User: What surface does this minibinder cover on its target, a thioredoxin from Anaerolineales?

Target: MQTAPINVTNETVETAVLQANLPVLLDFWADWCPPCKMISRWLDKIAPDYANQLIIAKVDVTHDRTVADQFDVRSMPTLLWLVNGKVKYRLVEEFNEAELRTLLDSLLQDNMSTHNE

Starting binder: QSELEFLLRNMPRFAKWLSKRFEFLNGLEKFLTEDELEFFKEESVEEIEEMFKKFMKAMEEAIKKELEKQ

Predicted starting complex, target first:
């Protein structure tokens, strides 16, 4: 049961992200990236509210960009929404914590298969 | 895609954050969101200086790596 963001590397991305049985919010960050630190704090704060609904995963690209290259991540910060191993949404624009929560709630609603669209 | 290309692509966003931190330090808070204000109140000048040093070190290492390929 995941109640906090997990750390993902090139060695774990297949199992933890691509083969995950829940939607994954994949956060790309580097230690030289100030806005990444702010987003990381937001993700830590919201993660308990989404336990059992999605996995929040963080990828450190400071010294190894292999996972970022795999997903064509070229700017920082970047968040990806994956369902069944496929990228469904890329968030590369500015946002605040409330906007992130609203987006996640909307993405979860669309993923529930009860959505009639 | 080289490390240097990646860092250069992200330099404008880093510069924008430094500008926002400068606005905070000079009391120009009307140009900042509430979330940015809370974040900057918690973040010390030393922490921002360390991030800048890390970025510059990453740039130096990436430049050296490109020059070794020549």
């Amino acid at each position: 049961m995941q109640t906090a963001p997990i750390n993902v590397t090139n060695e774990t991305v297949e199992t933890a992200v691509l083969q995950a049985n829940l939607p994954v919010l994949l956060d790309f960050w580097a230690d030289w990236c100030p806005p990444c630190k702010m987003i990381s704090r937001w993700l830590d704060k919201i993660a308990p509210d989404y336990a059992n609904q999605l996995i929040i995963a963080k990828v450190d690209v400071t010294h190894d960009r292999t996972v970022a290259d795999q997903f064509d991540v070229r700017s920082m910060p970047t968040l990806l929404w994956l369902v069944n191993g496929k990228v469904k949404y890329r968030l590369v624009e500015e946002f605040n914590e409330a906007e992130l929560r609203t987006l996640l709630d909307s993405l979860l609603q669309d993923n529930m298969s009860t959505h009639n669209e | 895609q080289s490390e240097l290309e990646f860092l250069l692509r992200n330099m404008p966003r880093f510069a924008k954050w430094l500008s926002k931190r400068f606005e905070f330090l000079n009391g120009l808070e009307k140009f900042l969101t509430e979330d940015e204000l809370e974040f900057f109140k918690e973040e010390s000048v030393e922490e921002i200086e360390e991030m800048f040093k890390k970025f510059m070190k990453a740039m130096e290492e990436a430049i050296k790596k490109e020059l070794e390929k020549q």

Reply: It covers the area around the target's Cys33. Trp32, Pro34, Pro35 and Met38 form a nonpolar patch, with the Arg74 to Met76 loop alongside and charged residues such as Lys37, Arg41, Arg65 and Glu94 around it. All three binder helices make contact. Every structure and effect described here comes from computational prediction, with nothing measured.

User: Is predicted binding worse or better with Asp35Asn?

Reply: Much worse. In the starting design, Asp35 on the binder's second helix rests against the target's Trp42. With asparagine, the binder cannot be placed reliably. The substitution keeps the shape and removes a negative charge, so the charge may matter, although the tryptophan contact does not explain why.

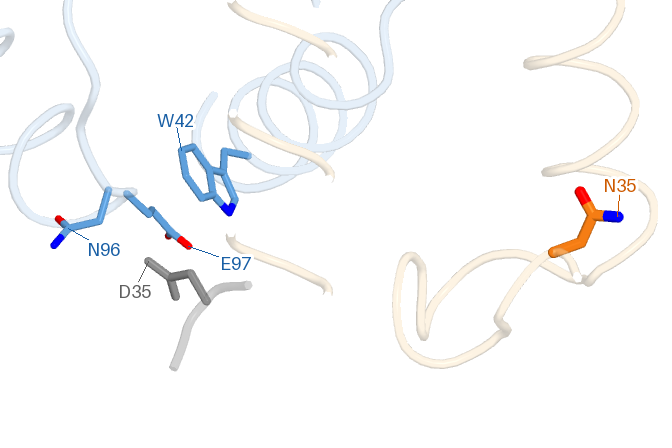
Asp35Asn overlaid on the earlier pose near the target's Trp42, Asn96 and Glu97, with the old side chain gray, the new one orange and target residues blue. Dashes in these pictures mark polar contacts in a single prediction; the discussion ignores those that don't recur across predictions.

User: Is Glu43Arg harmful or helpful?

Reply: Very harmful, the prediction suggests. Glu43, in the loop after the binder's second helix, forms a salt bridge with the target's Lys37. The variant has no dependable pose, but reversing the charge presumably turns that attraction into repulsion.

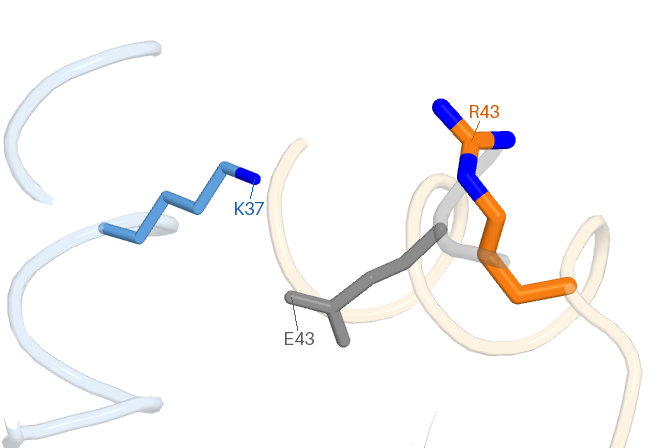
Glu43Arg overlaid on the earlier pose beside the target's Lys37.

User: What does Glu3Phe do to the predicted strength of the complex?

Reply: It weakens it. Glu3, early in the binder's first helix, only grazes the target's Arg65, and the variant's placement is uncertain. An acid may suit this positive neighbor better than a nonpolar ring does, even with so little direct contact.

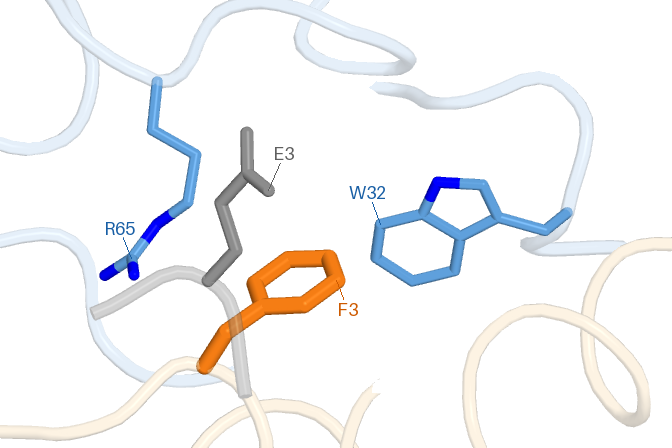
Phe replacing binder Glu3, with the target's Trp32 and Arg65.

User: Is the Phe6Glu variant an improvement over the best design so far?

Reply: No, it is predicted to be a large step backward. Phe6, on the binder's first helix, nestles among the target's Trp32, Val61, Arg65, Arg74 and Met76. No convincing complex emerges with glutamate. Despite the arginines, this site seems to need nonpolar bulk, and a carboxylate is costly to shield from water.

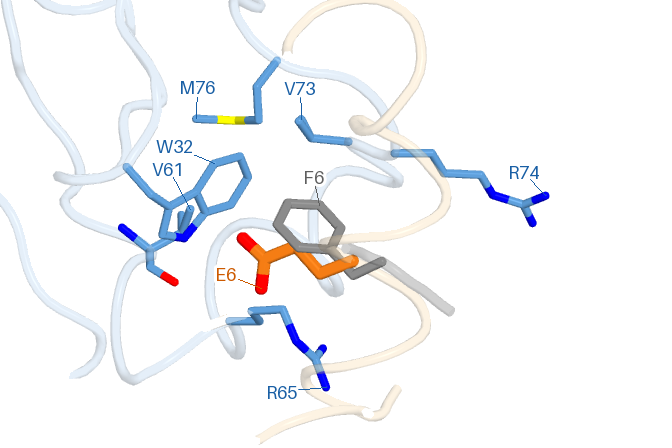
Phe6Glu overlaid on the earlier pose among the target's Trp32, Val61, Arg65, Arg74 and Met76.

User: Is Trp17Phe a neutral change as far as binding goes?

Reply: Yes, about neutral in the prediction. Trp17, on the binder's first helix, covers the target's Pro34, Pro35 and Met38. Phenylalanine keeps the prolines but no longer reaches Met38. Elsewhere, binder Lys16 gains packing against the target's Glu94, while binder Asn10 loses its hydrogen bond to the target's Arg74 backbone. A smaller aromatic ring seems sufficient, but without a gain, Trp17 stays.

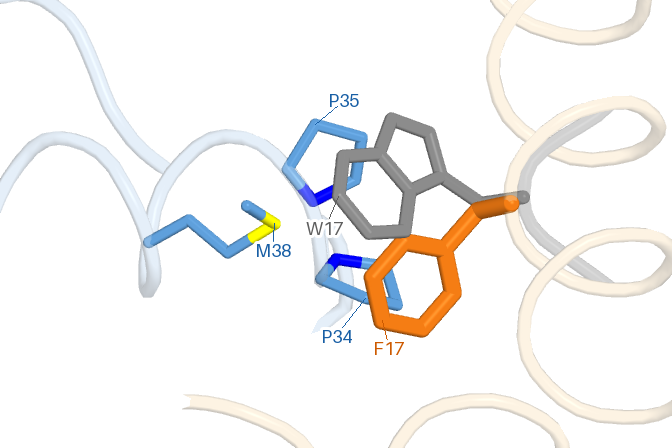
Trp17Phe beside the target's Pro34, Pro35 and Met38.

User: Is the Trp17Gln variant better, worse or the same, compared with the best design so far?

Reply: Worse, by the prediction, and its pose is too uncertain to read contacts from. Tryptophan and phenylalanine both offer a flat, nonpolar face to the target's Pro34 and Pro35. Glutamine's polar amide is probably a poor substitute for that face.

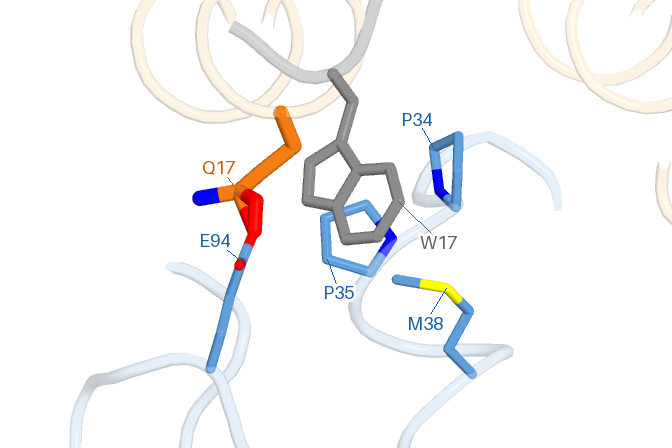
Trp17Gln with the target's Pro34, Pro35, Met38 and Glu94.

User: Is binding expected to be worse or better with Phe39Ala?

Reply: Far worse. Phe39, on the binder's second helix, lies against the target's Lys37, Met38 and Arg41, whose long side chains offer plenty of nonpolar surface. The alanine variant finds no clear position on the target. Cutting the ring back to a methyl group likely removes most of that packing.

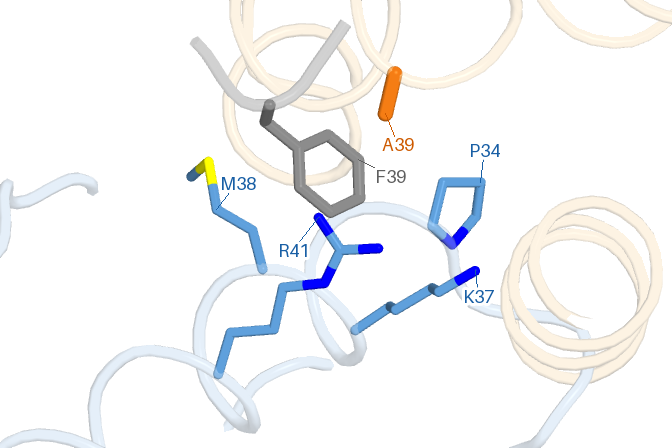
Phe39Ala overlaid on the earlier pose near the target's Pro34, Lys37, Met38 and Arg41.

User: And is Phe39Ile harmful or helpful?

Reply: Harmful in the prediction, though less so than alanine. Again the pose is unreliable. Isoleucine is nonpolar, but its shorter, branched shape may cover the target's Lys37, Met38 and Arg41 less well than a ring. Together, these variants suggest that size and shape count here.

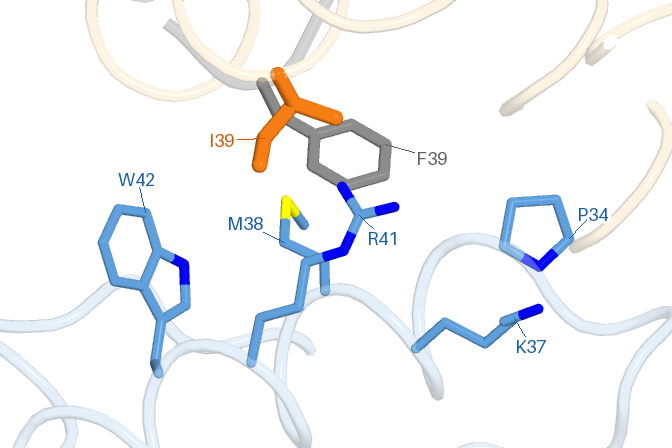
Phe39Ile near the target's Lys37, Met38, Arg41 and Trp42.

User: What does Phe55Trp do to the strength of the complex?

Reply: It is predicted to weaken it. Phe55, on the binder's third helix, touches the target's Trp32. The larger ring may crowd that residue or the binder's own helices, but with no trustworthy structure for the variant, this remains a guess.

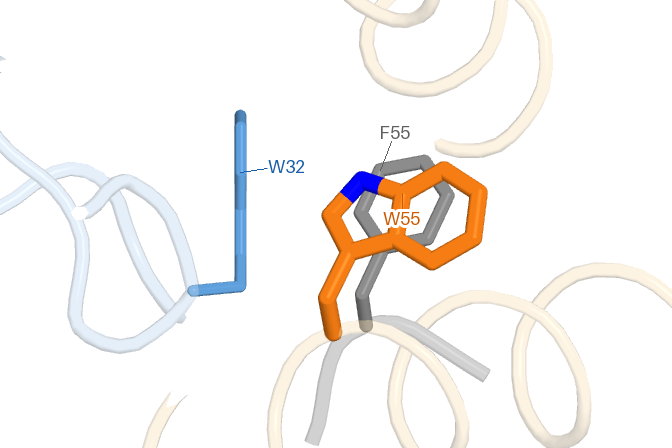
Tryptophan replacing binder Phe55 beside the target's Trp32.

User: Does the Arg9Lys variant improve on the best design so far?

Reply: No, it is a predicted step backward. Arg9, on the binder's first helix, lies against the target's Arg74 despite their like charges. The lysine variant cannot be positioned with confidence. Arginines can stack their flat guanidinium groups, so lysine may keep the repulsion while losing the compensating contact.

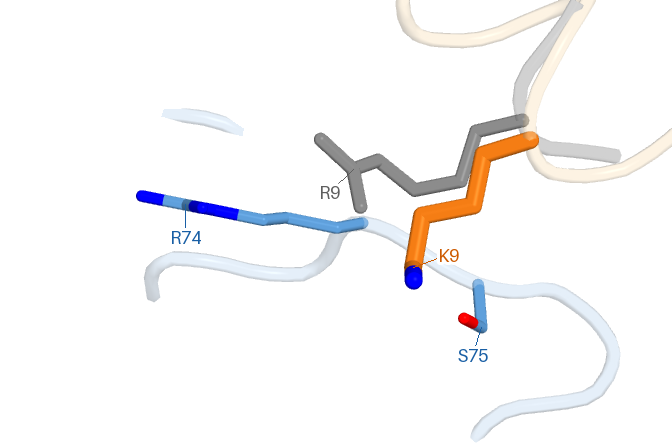
Arg9Lys near the target's Arg74 and Ser75.

User: Is Asn10Glu neutral for binding?

Reply: Yes, predicted binding is essentially unchanged. Asn10, on the binder's first helix, touches the target's Trp32, Ser75 and Met76 and hydrogen bonds to the backbone of Arg74 and Met76. Glutamate keeps the packing and the Met76 bond but drops the Arg74 bond, which fits its lack of a donor group. Binder Phe6 also loses touch with the target's Val61, and binder Arg9 with Arg74. The retained contacts appear to suffice, but the substitution is not adopted.

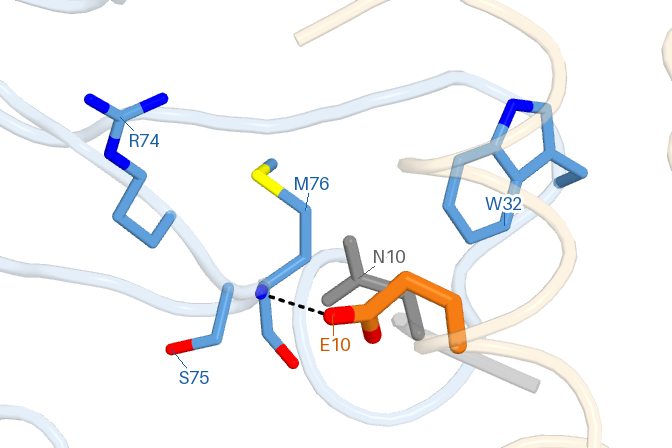
Asn10Glu with the target's Trp32, Arg74, Ser75 and Met76.

User: Is the Met51Asn variant better than the best design so far, worse or the same?

Reply: It is predicted to be worse. Met51, on the binder's third helix, leans on the target's Pro34 and Lys37. Asparagine leaves the binding arrangement in doubt. Being shorter and polar, it probably cannot replace methionine's nonpolar contact.

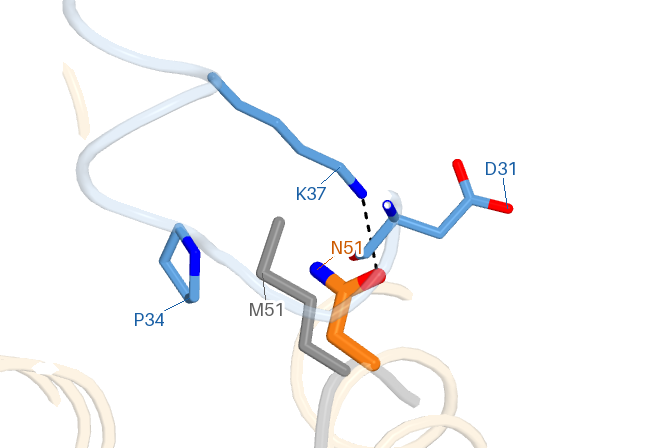
Met51Asn near the target's Asp31, Pro34 and Lys37.

User: Is predicted binding worse or better with Phe14Met?

Reply: Much better. Phe14, on the binder's first helix, touches the target's Pro34, whereas methionine reaches both Pro34 and Trp32. Binder Phe52 also comes into contact with Pro34, while binder Phe39 loses the target's Arg41. A flexible nonpolar chain plausibly fits this spot better than a rigid ring and lets its neighbors settle closer. This variant becomes the best design so far.

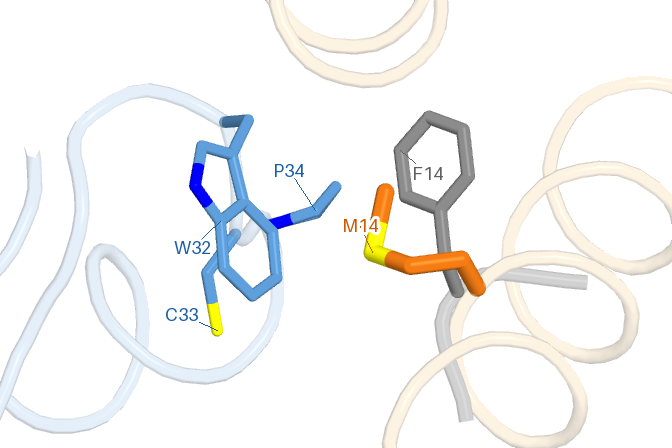
Phe14Met beside the target's Trp32, Cys33 and Pro34.

User: With Met14 in place, is Leu7Tyr harmful or helpful?

Reply: Harmful, going by the prediction. Leu7, on the binder's first helix, sits against the target's Trp32, and tyrosine does too. However, binder Phe6 loses the target's Val61, and binder Lys54 loses Trp32. The bulkier ring may push neighboring contacts apart, so leucine stays.

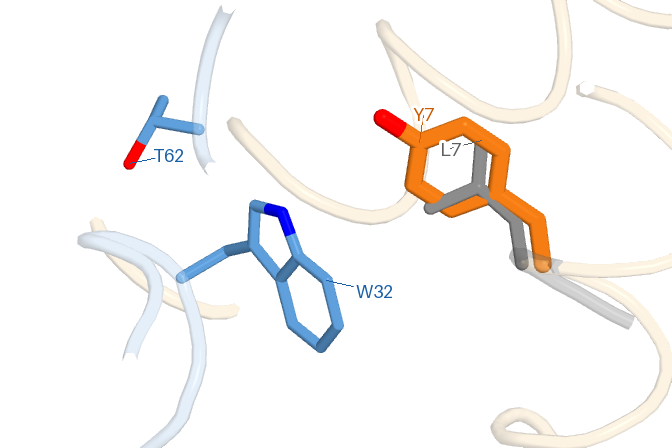
Leu7Tyr with the target's Trp32 and Thr62.

User: What does Met51Asp do to the computed strength of the complex?

Reply: It weakens it greatly. In the Met14 design, binder Met51 touches the target's Trp32, Pro34 and Lys37. Aspartate still meets Trp32 and Pro34 and forms a salt bridge with Lys37, and binder Phe39 regains the target's Arg41. But other binder contacts go: Glu43 stops packing on Lys37, Phe52 leaves Pro34, and Lys54 loses its salt bridge to the target's Asp31. The new ion pair probably cannot repay the cost of putting a charge against a nonpolar patch.

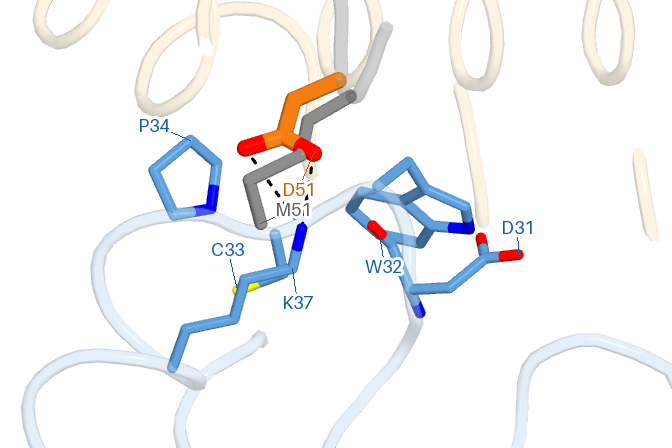
Met51Asp among the target's Asp31, Trp32, Pro34 and Lys37.

User: Is the Arg13Thr variant an improvement over the best design so far?

Reply: Yes, a predicted improvement. Arg13, on the binder's first helix, hydrogen bonds to the target's Met76 backbone and lies against Met76 and Pro77. Threonine just brushes Pro35 and Met76, and binder Phe52 loses the target's Pro34. These reduced contacts do not explain the gain, though confining a long, charged side chain may have carried a cost. Thr13 joins Met14 in the best design so far.

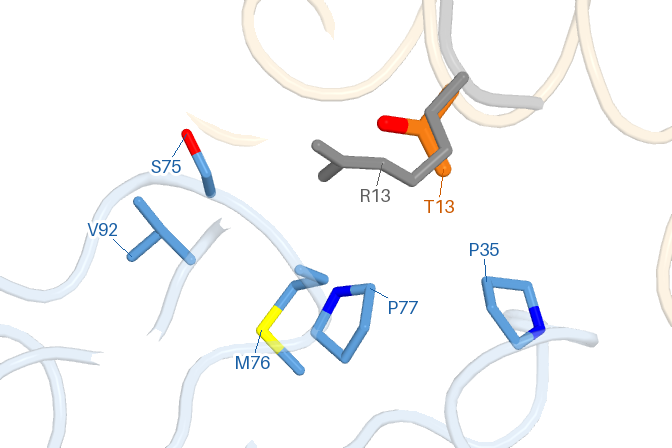
Arg13Thr near the target's Pro35, Ser75, Met76, Pro77 and Val92.

User: With Thr13 present too, is Met51Asp a neutral change?

Reply: No, it is predicted to be strongly detrimental. Aspartate again keeps methionine's contacts with the target's Trp32 and Pro34 and trades packing on Lys37 for a salt bridge. Binder Thr13 gains a hydrogen bond to the target's Met76 backbone, and binder Phe39 picks up Arg41, but binder Glu43 loses both its packing and its salt bridge with Lys37. Aspartate may be competing for that lysine. Since asparagine also fares worse, the common problem is probably the loss of a long nonpolar side chain.

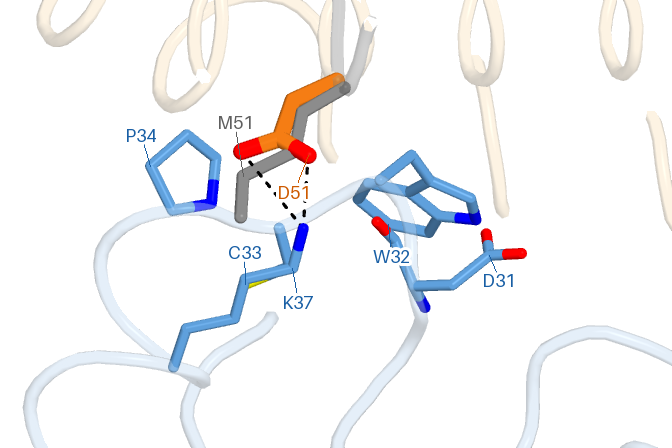
Met51Asp in the Thr13 design, with the target's Asp31, Trp32, Pro34 and Lys37.

User: Which design comes out best overall?

Reply: The one carrying Arg13Thr/Phe14Met, which has a confidently modelled interface and is predicted to bind far better than the start.

Final binder: QSELEFLLRNMPTMAKWLSKRFEFLNGLEKFLTEDELEFFKEESVEEIEEMFKKFMKAMEEAIKKELEKQ

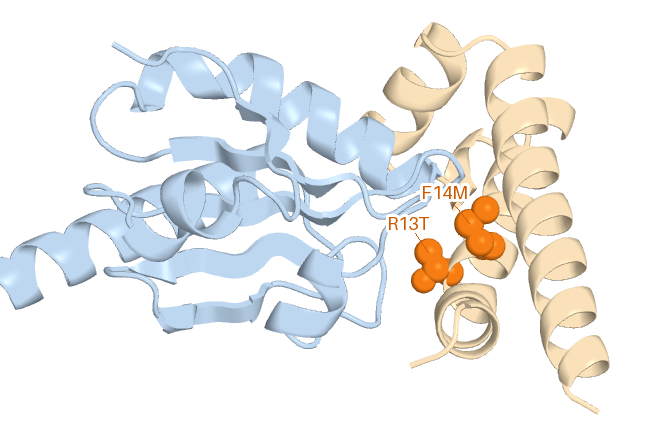
The whole final complex, with the target pale blue, the binder pale orange and the side chains that differ from the start as orange spheres.

User: What does this target want from a binder?

Reply: The predictions favor well-fitted nonpolar side chains around the target's Trp32, Pro34, Pro35 and Met38. On the binder, that means phenylalanine at 6 and 39, flexible methionine at 14 and 51, and an aromatic ring at 17. Leu7 and Phe55 both fare better against Trp32 than the larger residues tried.

Along the target's Arg74 to Met76 loop, they favor arginine over lysine at binder position 9, accept asparagine or glutamate at 10 with a hydrogen bond to the Met76 backbone, and prefer small threonine to arginine at 13. At the edges, they favor keeping the binder's acids: Glu3, which pairs with the target's Arg65 in the final design, Glu43, which pairs with Lys37 and Arg41, and Asp35 beside Trp42.

They argue against shrinking position 39, placing a positive charge opposite the target's Lys37, or making binder positions 6, 17 or 51 polar, even when that offers a new salt bridge.